# Designing a minibinder against a beta-xylosidase domain

A tryptophan sits at the end of a strand, with an arginine opening the loop just beyond it. It is the most distinctive residue of a site made largely of beta strands, on a Concanavalin A-like domain from the C-terminus of an Acidobacteriota beta-xylosidase.

The target sequence: MYQIPMISLQNQNLQNGFLSFKATDSGESVVALRTVSGNYTASTFIKSVSNETVGLSAYSWRGWATGINFDGQKVSVFRRENNKQEIAASADVSASDIYLQMTAKDGEFYQFAYSLDGKNWINLGKPIAAGYIEGARVALTHSGTGKSAKFDWLKIVQN

The starting binder, 65 residues long: MRTYEIRLREQSDGSIKLTIIREDPGRPAEVFTVTATASRIDEETGNRIIELDLSFEEYEELARR

Backbone model:
């Protein structure tokens, strides 16, 4: 159901609402958005990560994804094919807040990065060849028993 | 180069409010608000999946009408 209020002419207080996920016993929670091209840079800012894994990924089905995850102490790039997940790269990063980034090229190659300040980006791993993920969406994900993480925003720059 | 900033908020009824801020070079930012109610459970994994039926650009186009 679409409902499209137009609010474009006022200095609106852009509400700093957050997307929060409920704790999960198993699996993950996913909010996934379609894009119109395979050439973009997506980034997100996540606050207050504790006892949970948050992520930004190219996501088609529960068994088909590639992305970057953060659990408060480690950031990891993964690929997941048919429910089998492998870690392609990781780094120890102890923080409660993080910026995550995914750059897609031609819907085939995905470069991941993270930042602690939103200005200085650190590439993690090599680009992932994931063109086999048909119909990939940009996804924000959560798993684990924690429920304090807040996704502040998602930015998409079309390339 | 067009840039979208998307703010997402789950509302008490389970819907997702999207606030979409679009920036084009040399133009003032435009703000659009839409509500999406697409949610399902993947029974094989128990994952809660919220799939939005349209892209954020398509939601923007509807808001212009």
């Amino acid at each position: 159901m679409y409902q499209i209020p137009m609010i474009s002419l006022q200095n609106q207080n852009l509400q700093n609402g957050f997307l929060s996920f409920k704790a999960t016993d198993s699996g993950e929670s996913v909010v996934a958005l379609r894009t119109v091209s395979g050439n973009y840079t997506a980034s997100t800012f996540i606050k207050s990560v504790s006892n949970e894994t948050v992520g930004l990924s190219a996501y088609s089905w529960r068994g088909w994804a590639t992305g970057i995850n953060f659990d408060g102490q480690k950031v990891s790039v993964f690929r997941r094919e048919n429910n089998k997940q492998e870690i392609a790269a990781s780094a120890d990063v102890s923080a409660s807040d993080i910026y995550l980034q995914m750059t897609a090229k031609d819907g085939e190659f995905y470069q991941f990065a993270y930042s602690l300040d939103g200005k200085n980006w650190i590439n993690l791993g090599k680009p992932i060849a994931a063109g086999y993920i048909e119909g990939a969406r940009v996804a924000l994900t959560h798993s684990g028993t924690g429920k304090s993480a807040k996704f502040d925003w998602l930015k998409i720059v079309q390339n | 180069m067009r840039t979208y900033e998307i703010r997402l908020r789950e509302q008490s009824d389970g819907s997702i409010k999207l606030t979409i801020i679009r920036e084009d070079p040399g133009r003032p930012a435009e703000v659009f608000t839409v509500t999406a109610t697409a949610s399902r459970i993947d029974e094989e994994t128990g994952n809660r999946i919220i799939e939005l039926d349209l892209s954020f650009e398509e939601y923007e186009e509807l808001a212009r009408r």

Every structure here is computed, and every statement about binding rests on a prediction, with nothing measured. Each round mutates the template, meaning the best design so far, and is compared with it. Residues belong to the binder unless marked as the target's.

## The first strand and the surrounding contacts

What happens when Glu10Tyr/Ser55Glu alters strand 1 and the loop before the helix? The variant is less likely to bind, by the model. In the template, Glu10 only grazes target Phe18, Leu19 and Ser20, while Ser55 rests against target Arg34 and Thr35. A glutamate near an arginine looks reasonable, but the variant yields no reliable complex, so neither new side chain can be judged.

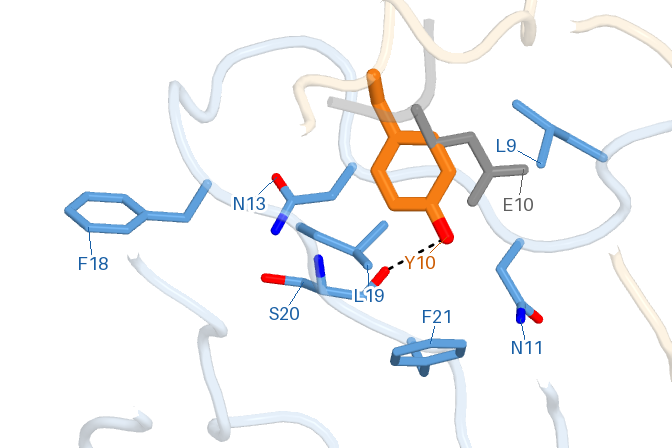
Glu10Tyr near target Phe18, Leu19 and Ser20, with the old side chain in gray, the new one in orange and target residues in blue. Here and below, any dashes link polar atoms that lie close in one sampled model; the text goes by what most predictions agree on, which may be fewer bonds.

How does Tyr4Phe/Leu8Pro/Ser55Thr fare in the same two regions? It is predicted to impair binding, and the model cannot place it with confidence. Tyr4 normally pairs its backbone with target Ile156. Leu8 does likewise with target Leu19 and also packs against it. Proline has no backbone NH and fits poorly in strands, making it a plausible culprit, though it arrives with two other changes.

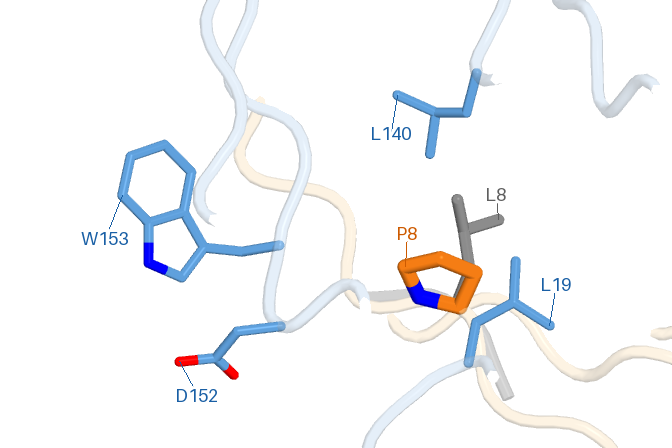
Leu8Pro beside target Leu19, Leu140 and Trp153.

Now take Ile6Val/Asp42Glu/Glu44Leu, spanning strand 1, strand 4 and a loop: which way does it go? Predicted affinity falls. The template's Ile6 pairs with and packs against target Leu154, and both acids form salt bridges to target Arg62. The mutations shorten a hydrophobic side chain, lengthen one acid and remove the other, but without a dependable pose the cause stays open.

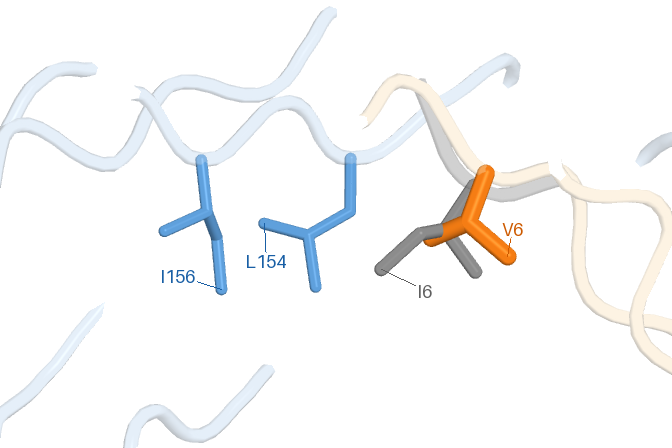
Ile6Val with target Leu154 and Ile156.

What do four aromatic replacements, Met1Phe/Tyr4Trp/Leu8Tyr/Asp53Trp, do? They score below the template, with no trustworthy docking. Met1 had leaned on target Val157, and the backbone of Asp53 had hydrogen-bonded to target Arg34. Tyr4 and Leu8 lie in the paired first strand, where extra bulk might hinder the close approach that backbone bonds require.

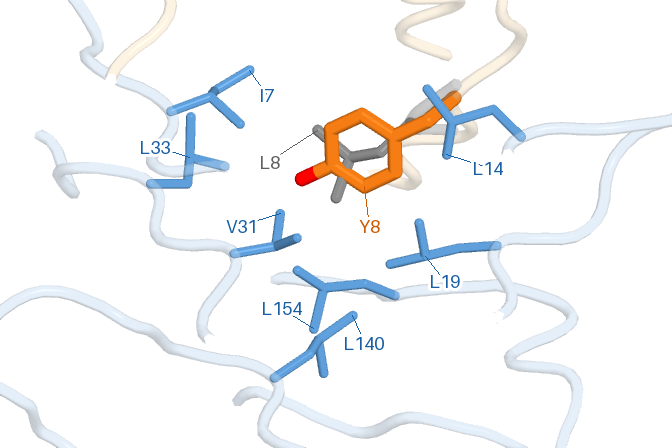
Leu8Tyr among target Leu19, Val31, Leu140 and Leu154.

Where does Phe32Tyr/Thr33Val/Leu54Ile/Phe56Arg, in strand 3 and around the start of the helix, leave the design? The set is predicted to be damaging, and its placement is uncertain. Phe32 and Thr33 had no lasting target contact, and Leu54 only brushed target Arg34. Phe56, however, lay against target Ile156, so putting a charge on that nonpolar surface is a likely cost.

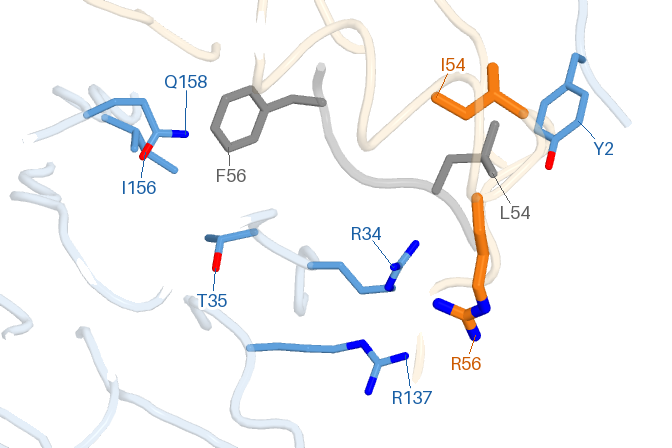
Phe56Arg and Leu54Ile, laid onto the earlier pose, near target Arg34, Thr35 and Ile156.

And Tyr4His/Ile6Val/Arg7Gly/Ile21Val, in the first two strands? This variant is less likely to bind, by the model, which finds no convincing pose. Every side chain shrinks, including Arg7, which hydrogen-bonded to target Asn16, and Ile21, which packed against target Leu14. Glycine also makes strands more flexible, so lost packing and a looser backbone could both contribute. The starting design remains the template.

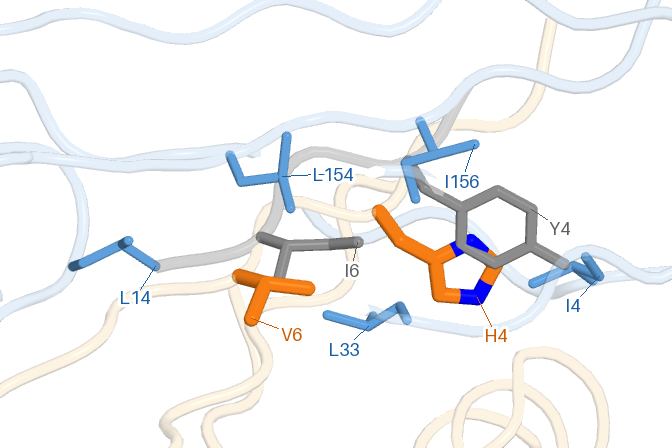
Tyr4His and Ile6Val near target Leu154 and Ile156.

## Around strand 5 and its flanking loops

What follows from Leu18Phe/Arg64His, in strand 2 and the helix? The pair is predicted to be tolerated, scoring about level with the template. Leu18 hardly reached target Leu33, whereas Phe18 packs against both it and target Val31. Position 64 stays clear of the target. The added packing brings no evident predicted gain, and the template stays.

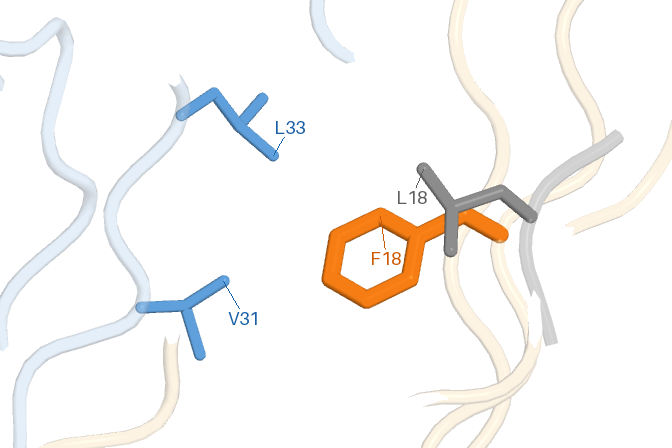
Leu18Phe facing target Val31 and Leu33.

How does Glu10Gln/Ile49Val/Glu51Trp/Ser55Thr, with two mutations in strand 5, compare? Predicted affinity rises, and this becomes the template. Glu51 only skimmed target Ala32 and Arg137, but Trp51 packs against both, along with target Tyr59, Ser60 and Trp61. Val49 settles onto target Val30 and Tyr59, which Ile49 scarcely met. Thr55 moves onto target Val36, Gln10 stays peripheral, and Asp53 gains a salt bridge to target Arg137.

A broad indole ring suits a patch of aromatic rings and arginine, so Trp51 is the likeliest contributor, although it is not tested alone.

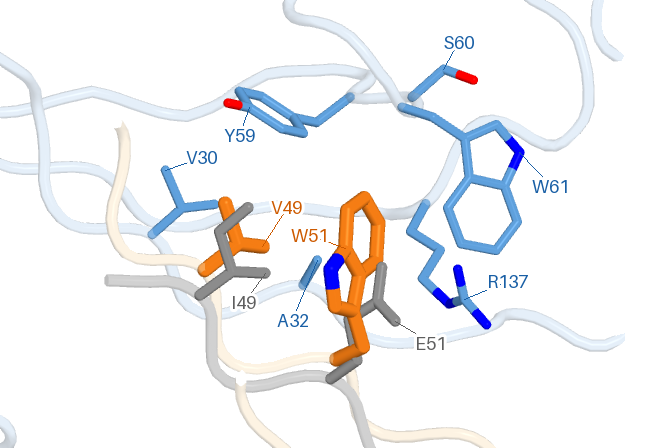
Glu51Trp and Ile49Val against target Val30, Ala32, Tyr59, Trp61 and Arg137.

What about Val49Leu/Leu52Trp, on either side of Trp51? It scores below the new template. Leu49 still meets target Val30 and Tyr59. Trp52, like the leucine before it, packs against target Val31 and Leu33 and pairs its backbone with target Ala32. The unchanged contacts leave the drop unexplained, though the larger side chains may fit less comfortably.

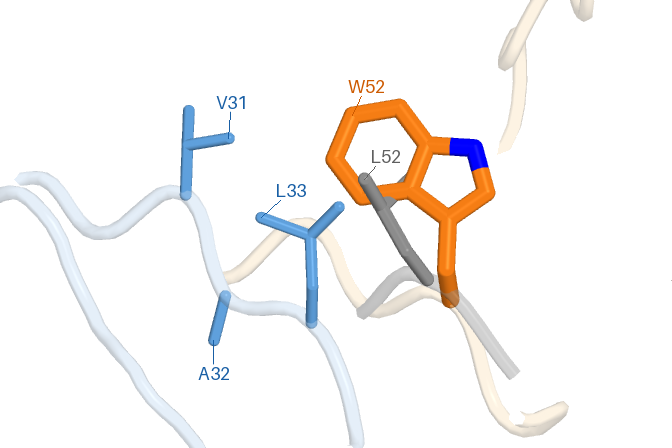
Leu52Trp beside target Val31, Ala32 and Leu33.

What is the effect of Glu44Phe/Ile50Leu, in strand 5 and the loop before it? Predicted affinity holds about steady, and the template is kept. Phe44 gives up the salt bridge to target Arg62 but still lies against it, as aromatic rings often do with arginine. Leu50 preserves the backbone bonds to target Val30 and Ala32 and the packing on target Val31. A charge at position 44 appears dispensable.

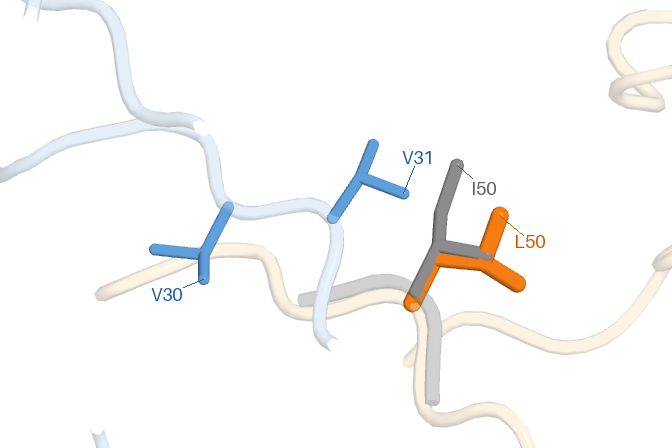
Ile50Leu with target Val30 and Val31.

Then comes Glu44Pro/Leu52Ile, one mutation in each flanking loop: how does it do? It is predicted to be advantageous and is carried forward. Pro44 loses the salt bridge yet stays against target Arg62, and its backbone hydrogen-bonds to target Asn83. Ile52 keeps target Ala32 and Leu33 but leaves target Val31. The pose shifts, bringing Asp42 into a hydrogen bond with target Tyr59 and against target Trp61. Proline may set the loop in a useful shape, though the two mutations cannot be separated.

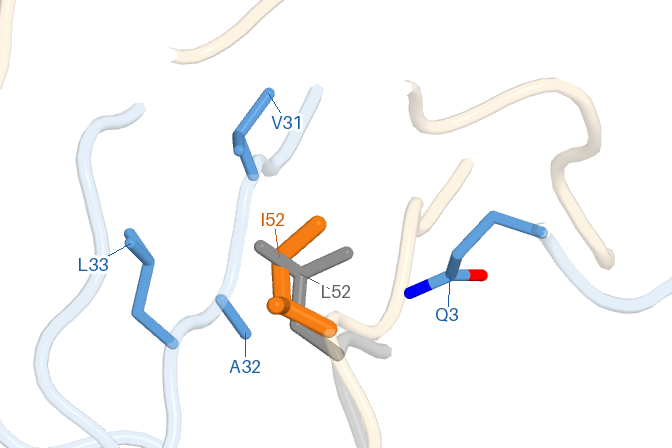
Leu52Ile near target Val31, Ala32 and Leu33.

What does Ile50Ala/Ile52Leu, which restores the original residue at 52, bring? The variant is more likely to bind, by the model, and takes over as template. Ala50 drops its packing on target Val31 but keeps the backbone pairing, and Ile16 now packs on that valine. Leu52 retains the isoleucine's contacts and adds a backbone hydrogen bond to target Arg137, while Gln10 bonds to the backbone of target Lys22. A smaller residue at 50 may let the neighboring parts settle closer.

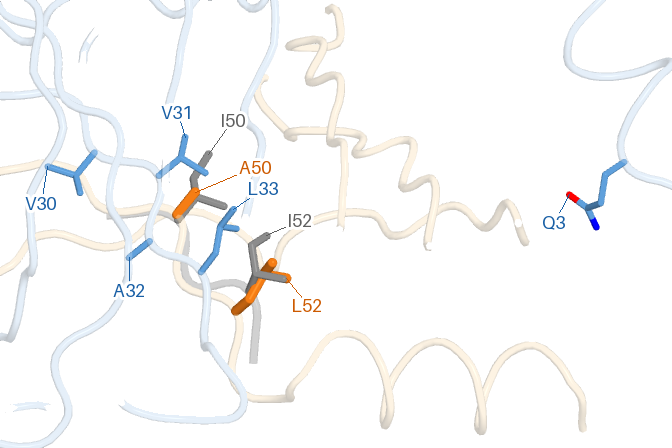
Ile52Leu and Ile50Ala along target Val30 to Leu33.

How does Met1Phe/Ala50Val, at the N-terminus and in strand 5, turn out? It is predicted to impair binding. Phe1 adds target Asn159 to the existing contact with target Val157, and Val50 regains packing on target Val31. Elsewhere, Thr3 leaves target Lys155 and Gln10 loses its bond to target Lys22. This fits a preference for a small residue at 50, though Phe1 could share the blame.

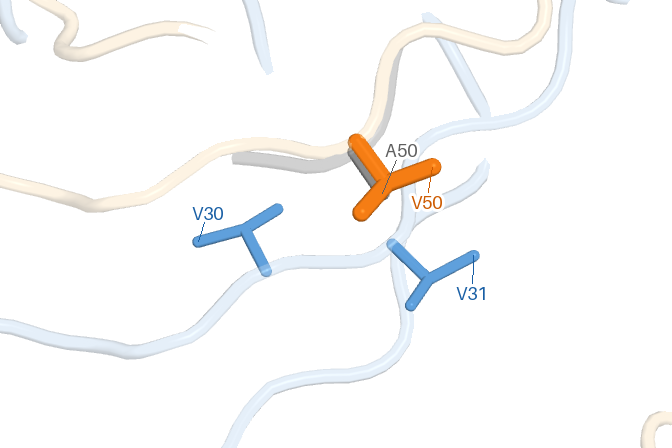
Ala50Val next to target Val30 and Val31.

What becomes of Val31Trp/Arg40Ile/Gly46Gln/Leu52Trp, spread over three strands and a loop? Predicted affinity falls sharply, and no credible complex emerges. The binder's Val31 and Gly46 had only fringe contacts, but Arg40 lay against target Trp61, and Leu52 engaged target Ala32, Leu33 and Arg137. Trp52 appears in a lower-scoring variant for the second time, which makes it suspect without isolating it.

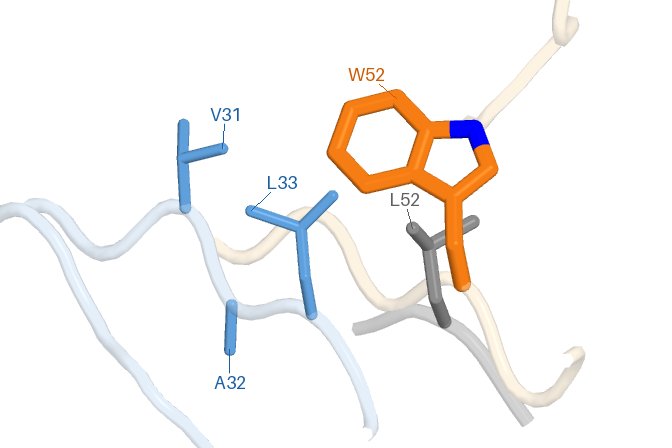
Leu52Trp with target Val31, Ala32 and Leu33.

And Arg40Glu/Trp51Val/Leu52Ser/Asp53Asn, in strands 4 and 5 and the following loop? It scores far below the template, in a shifted pose. Glu40 no longer holds target Trp61. Val51 keeps only target Arg137, abandoning target Ala32, Tyr59 and Trp61. Ser52 preserves its backbone bonds but loses packing on target Leu33, and Asn53 trades a backbone bond to target Arg34 for a hydrogen bond to target Arg137. Polar contacts apparently cannot make up for so much lost packing.

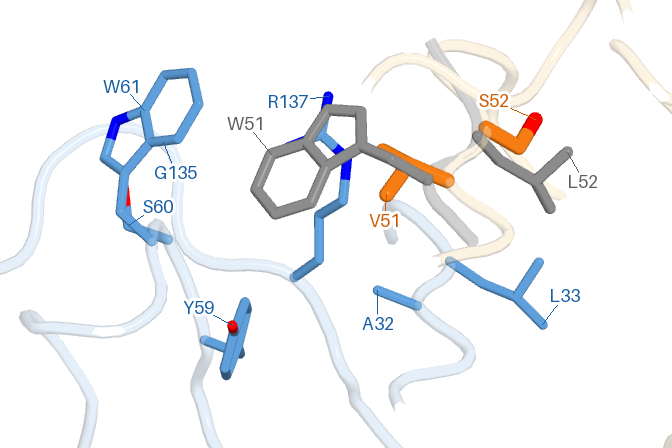
Leu52Ser and Trp51Val near target Leu33, Tyr59, Trp61 and Arg137.

## The N-terminal strand, the helix and the loop after strand 4

What happens when Thr3Tyr/Tyr4Asn/Glu5Ile rewrites three consecutive residues of strand 1? The change is predicted to be severely damaging. Tyr3 merely brushes target Lys155, where Thr3 packed. Asn4 meets that lysine instead and loses the backbone bond to target Ile156. Ile5 now pairs with target Leu154, the usual partner of Ile6, suggesting that the strand slips out of register. Ile6, Leu8 and Leu18 also lose packing on target Ile156, Leu140 and Leu33, respectively.

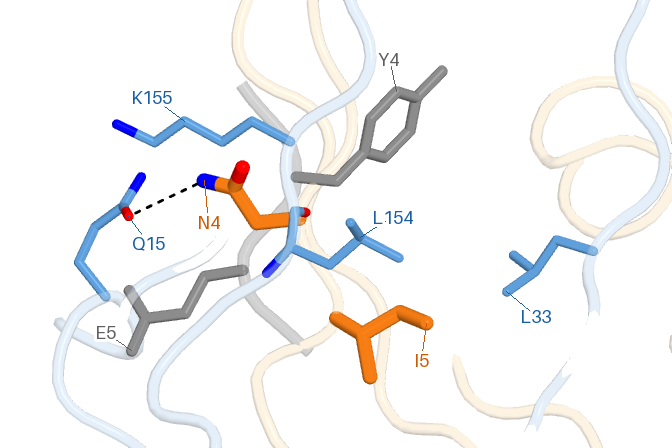
Tyr4Asn and Glu5Ile near target Leu154 and Lys155, with the old binder laid onto the new pose.

How does Glu30Tyr/Glu57Trp, in strand 3 and the helix, compare? Predicted affinity falls. Neither ring finds a lasting target contact, and the acids had little beyond Glu57 grazing target Val36. Gln10 loses its bond to target Lys22 and Leu18 leaves target Leu33, so the effect may be indirect.

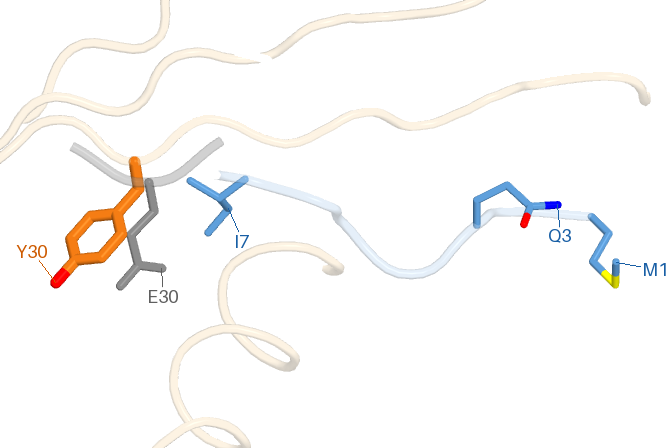
Glu30Tyr with target Met1, Gln3 and Ile7.

What of Ile20Val/Pro44Asp/Glu57Asp, in strand 2, a loop and the helix? It is predicted to improve binding and becomes the template. Val20 stays away from the target, and Asp57, like the glutamate, only grazes target Val36. Asp44 keeps the proline's packing on target Arg62 and backbone bond to target Asn83, and adds a salt bridge to the arginine, while Asp42 loses its bond to target Tyr59. Combining the charge with that backbone bond is the likeliest source of the gain, though the other mutations may contribute.

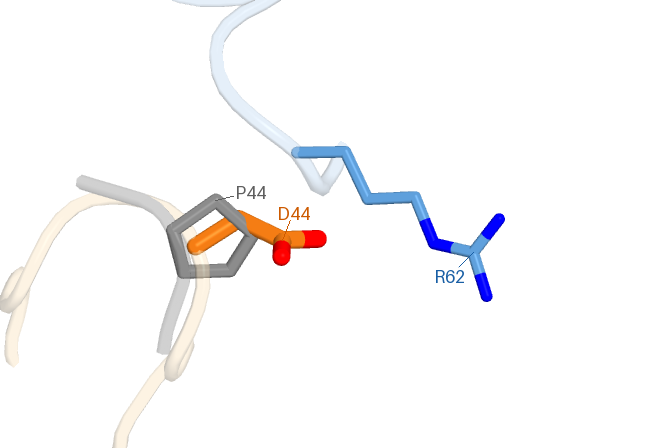
Pro44Asp facing target Arg62.

## The whole interface

That design is the best overall, scoring far above the start with a confidently predicted interface. It carries Glu10Gln/Ile20Val/Glu44Asp/Ile49Val/Ile50Ala/Glu51Trp/Ser55Thr/Glu57Asp.

Its sequence: MRTYEIRLRQQSDGSIKLTVIREDPGRPAEVFTVTATASRIDEDTGNRVAWLDLTFDEYEELARR

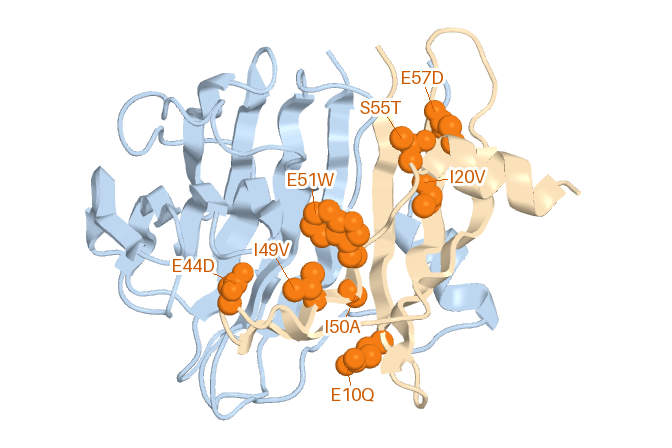
The final complex, with the target in pale blue, the binder in pale orange and side chains that differ from the start as orange spheres.

The predictions favor a binder that pairs its backbone with the target in two regions. Arg2, Tyr4, Ile6 and Leu8 bond to target Gln158, Ile156, Leu154 and Leu19, with the aliphatic side chains at 6 and 8 adding packing. Arg48, Ala50 and Leu52 run along target Glu28, Val30 and Ala32.

Around that second pairing, the model favors a large aromatic at 51 against target Tyr59, Trp61 and Arg137, a compact valine at 49, a small residue at 50 and a medium aliphatic at 52 on target Leu33. The best design also keeps Arg40 against target Trp61 and Phe56 on nonpolar surface. Position 44 accepts varied side chains, with aspartate facing target Arg62 in the top-scoring design.

The predictions discourage proline, glycine or wholesale rewriting in strand 1, tryptophan or serine at 52, shrinking Trp51, and adding rings that find no partner. Since every round combines mutations, these are inferred preferences.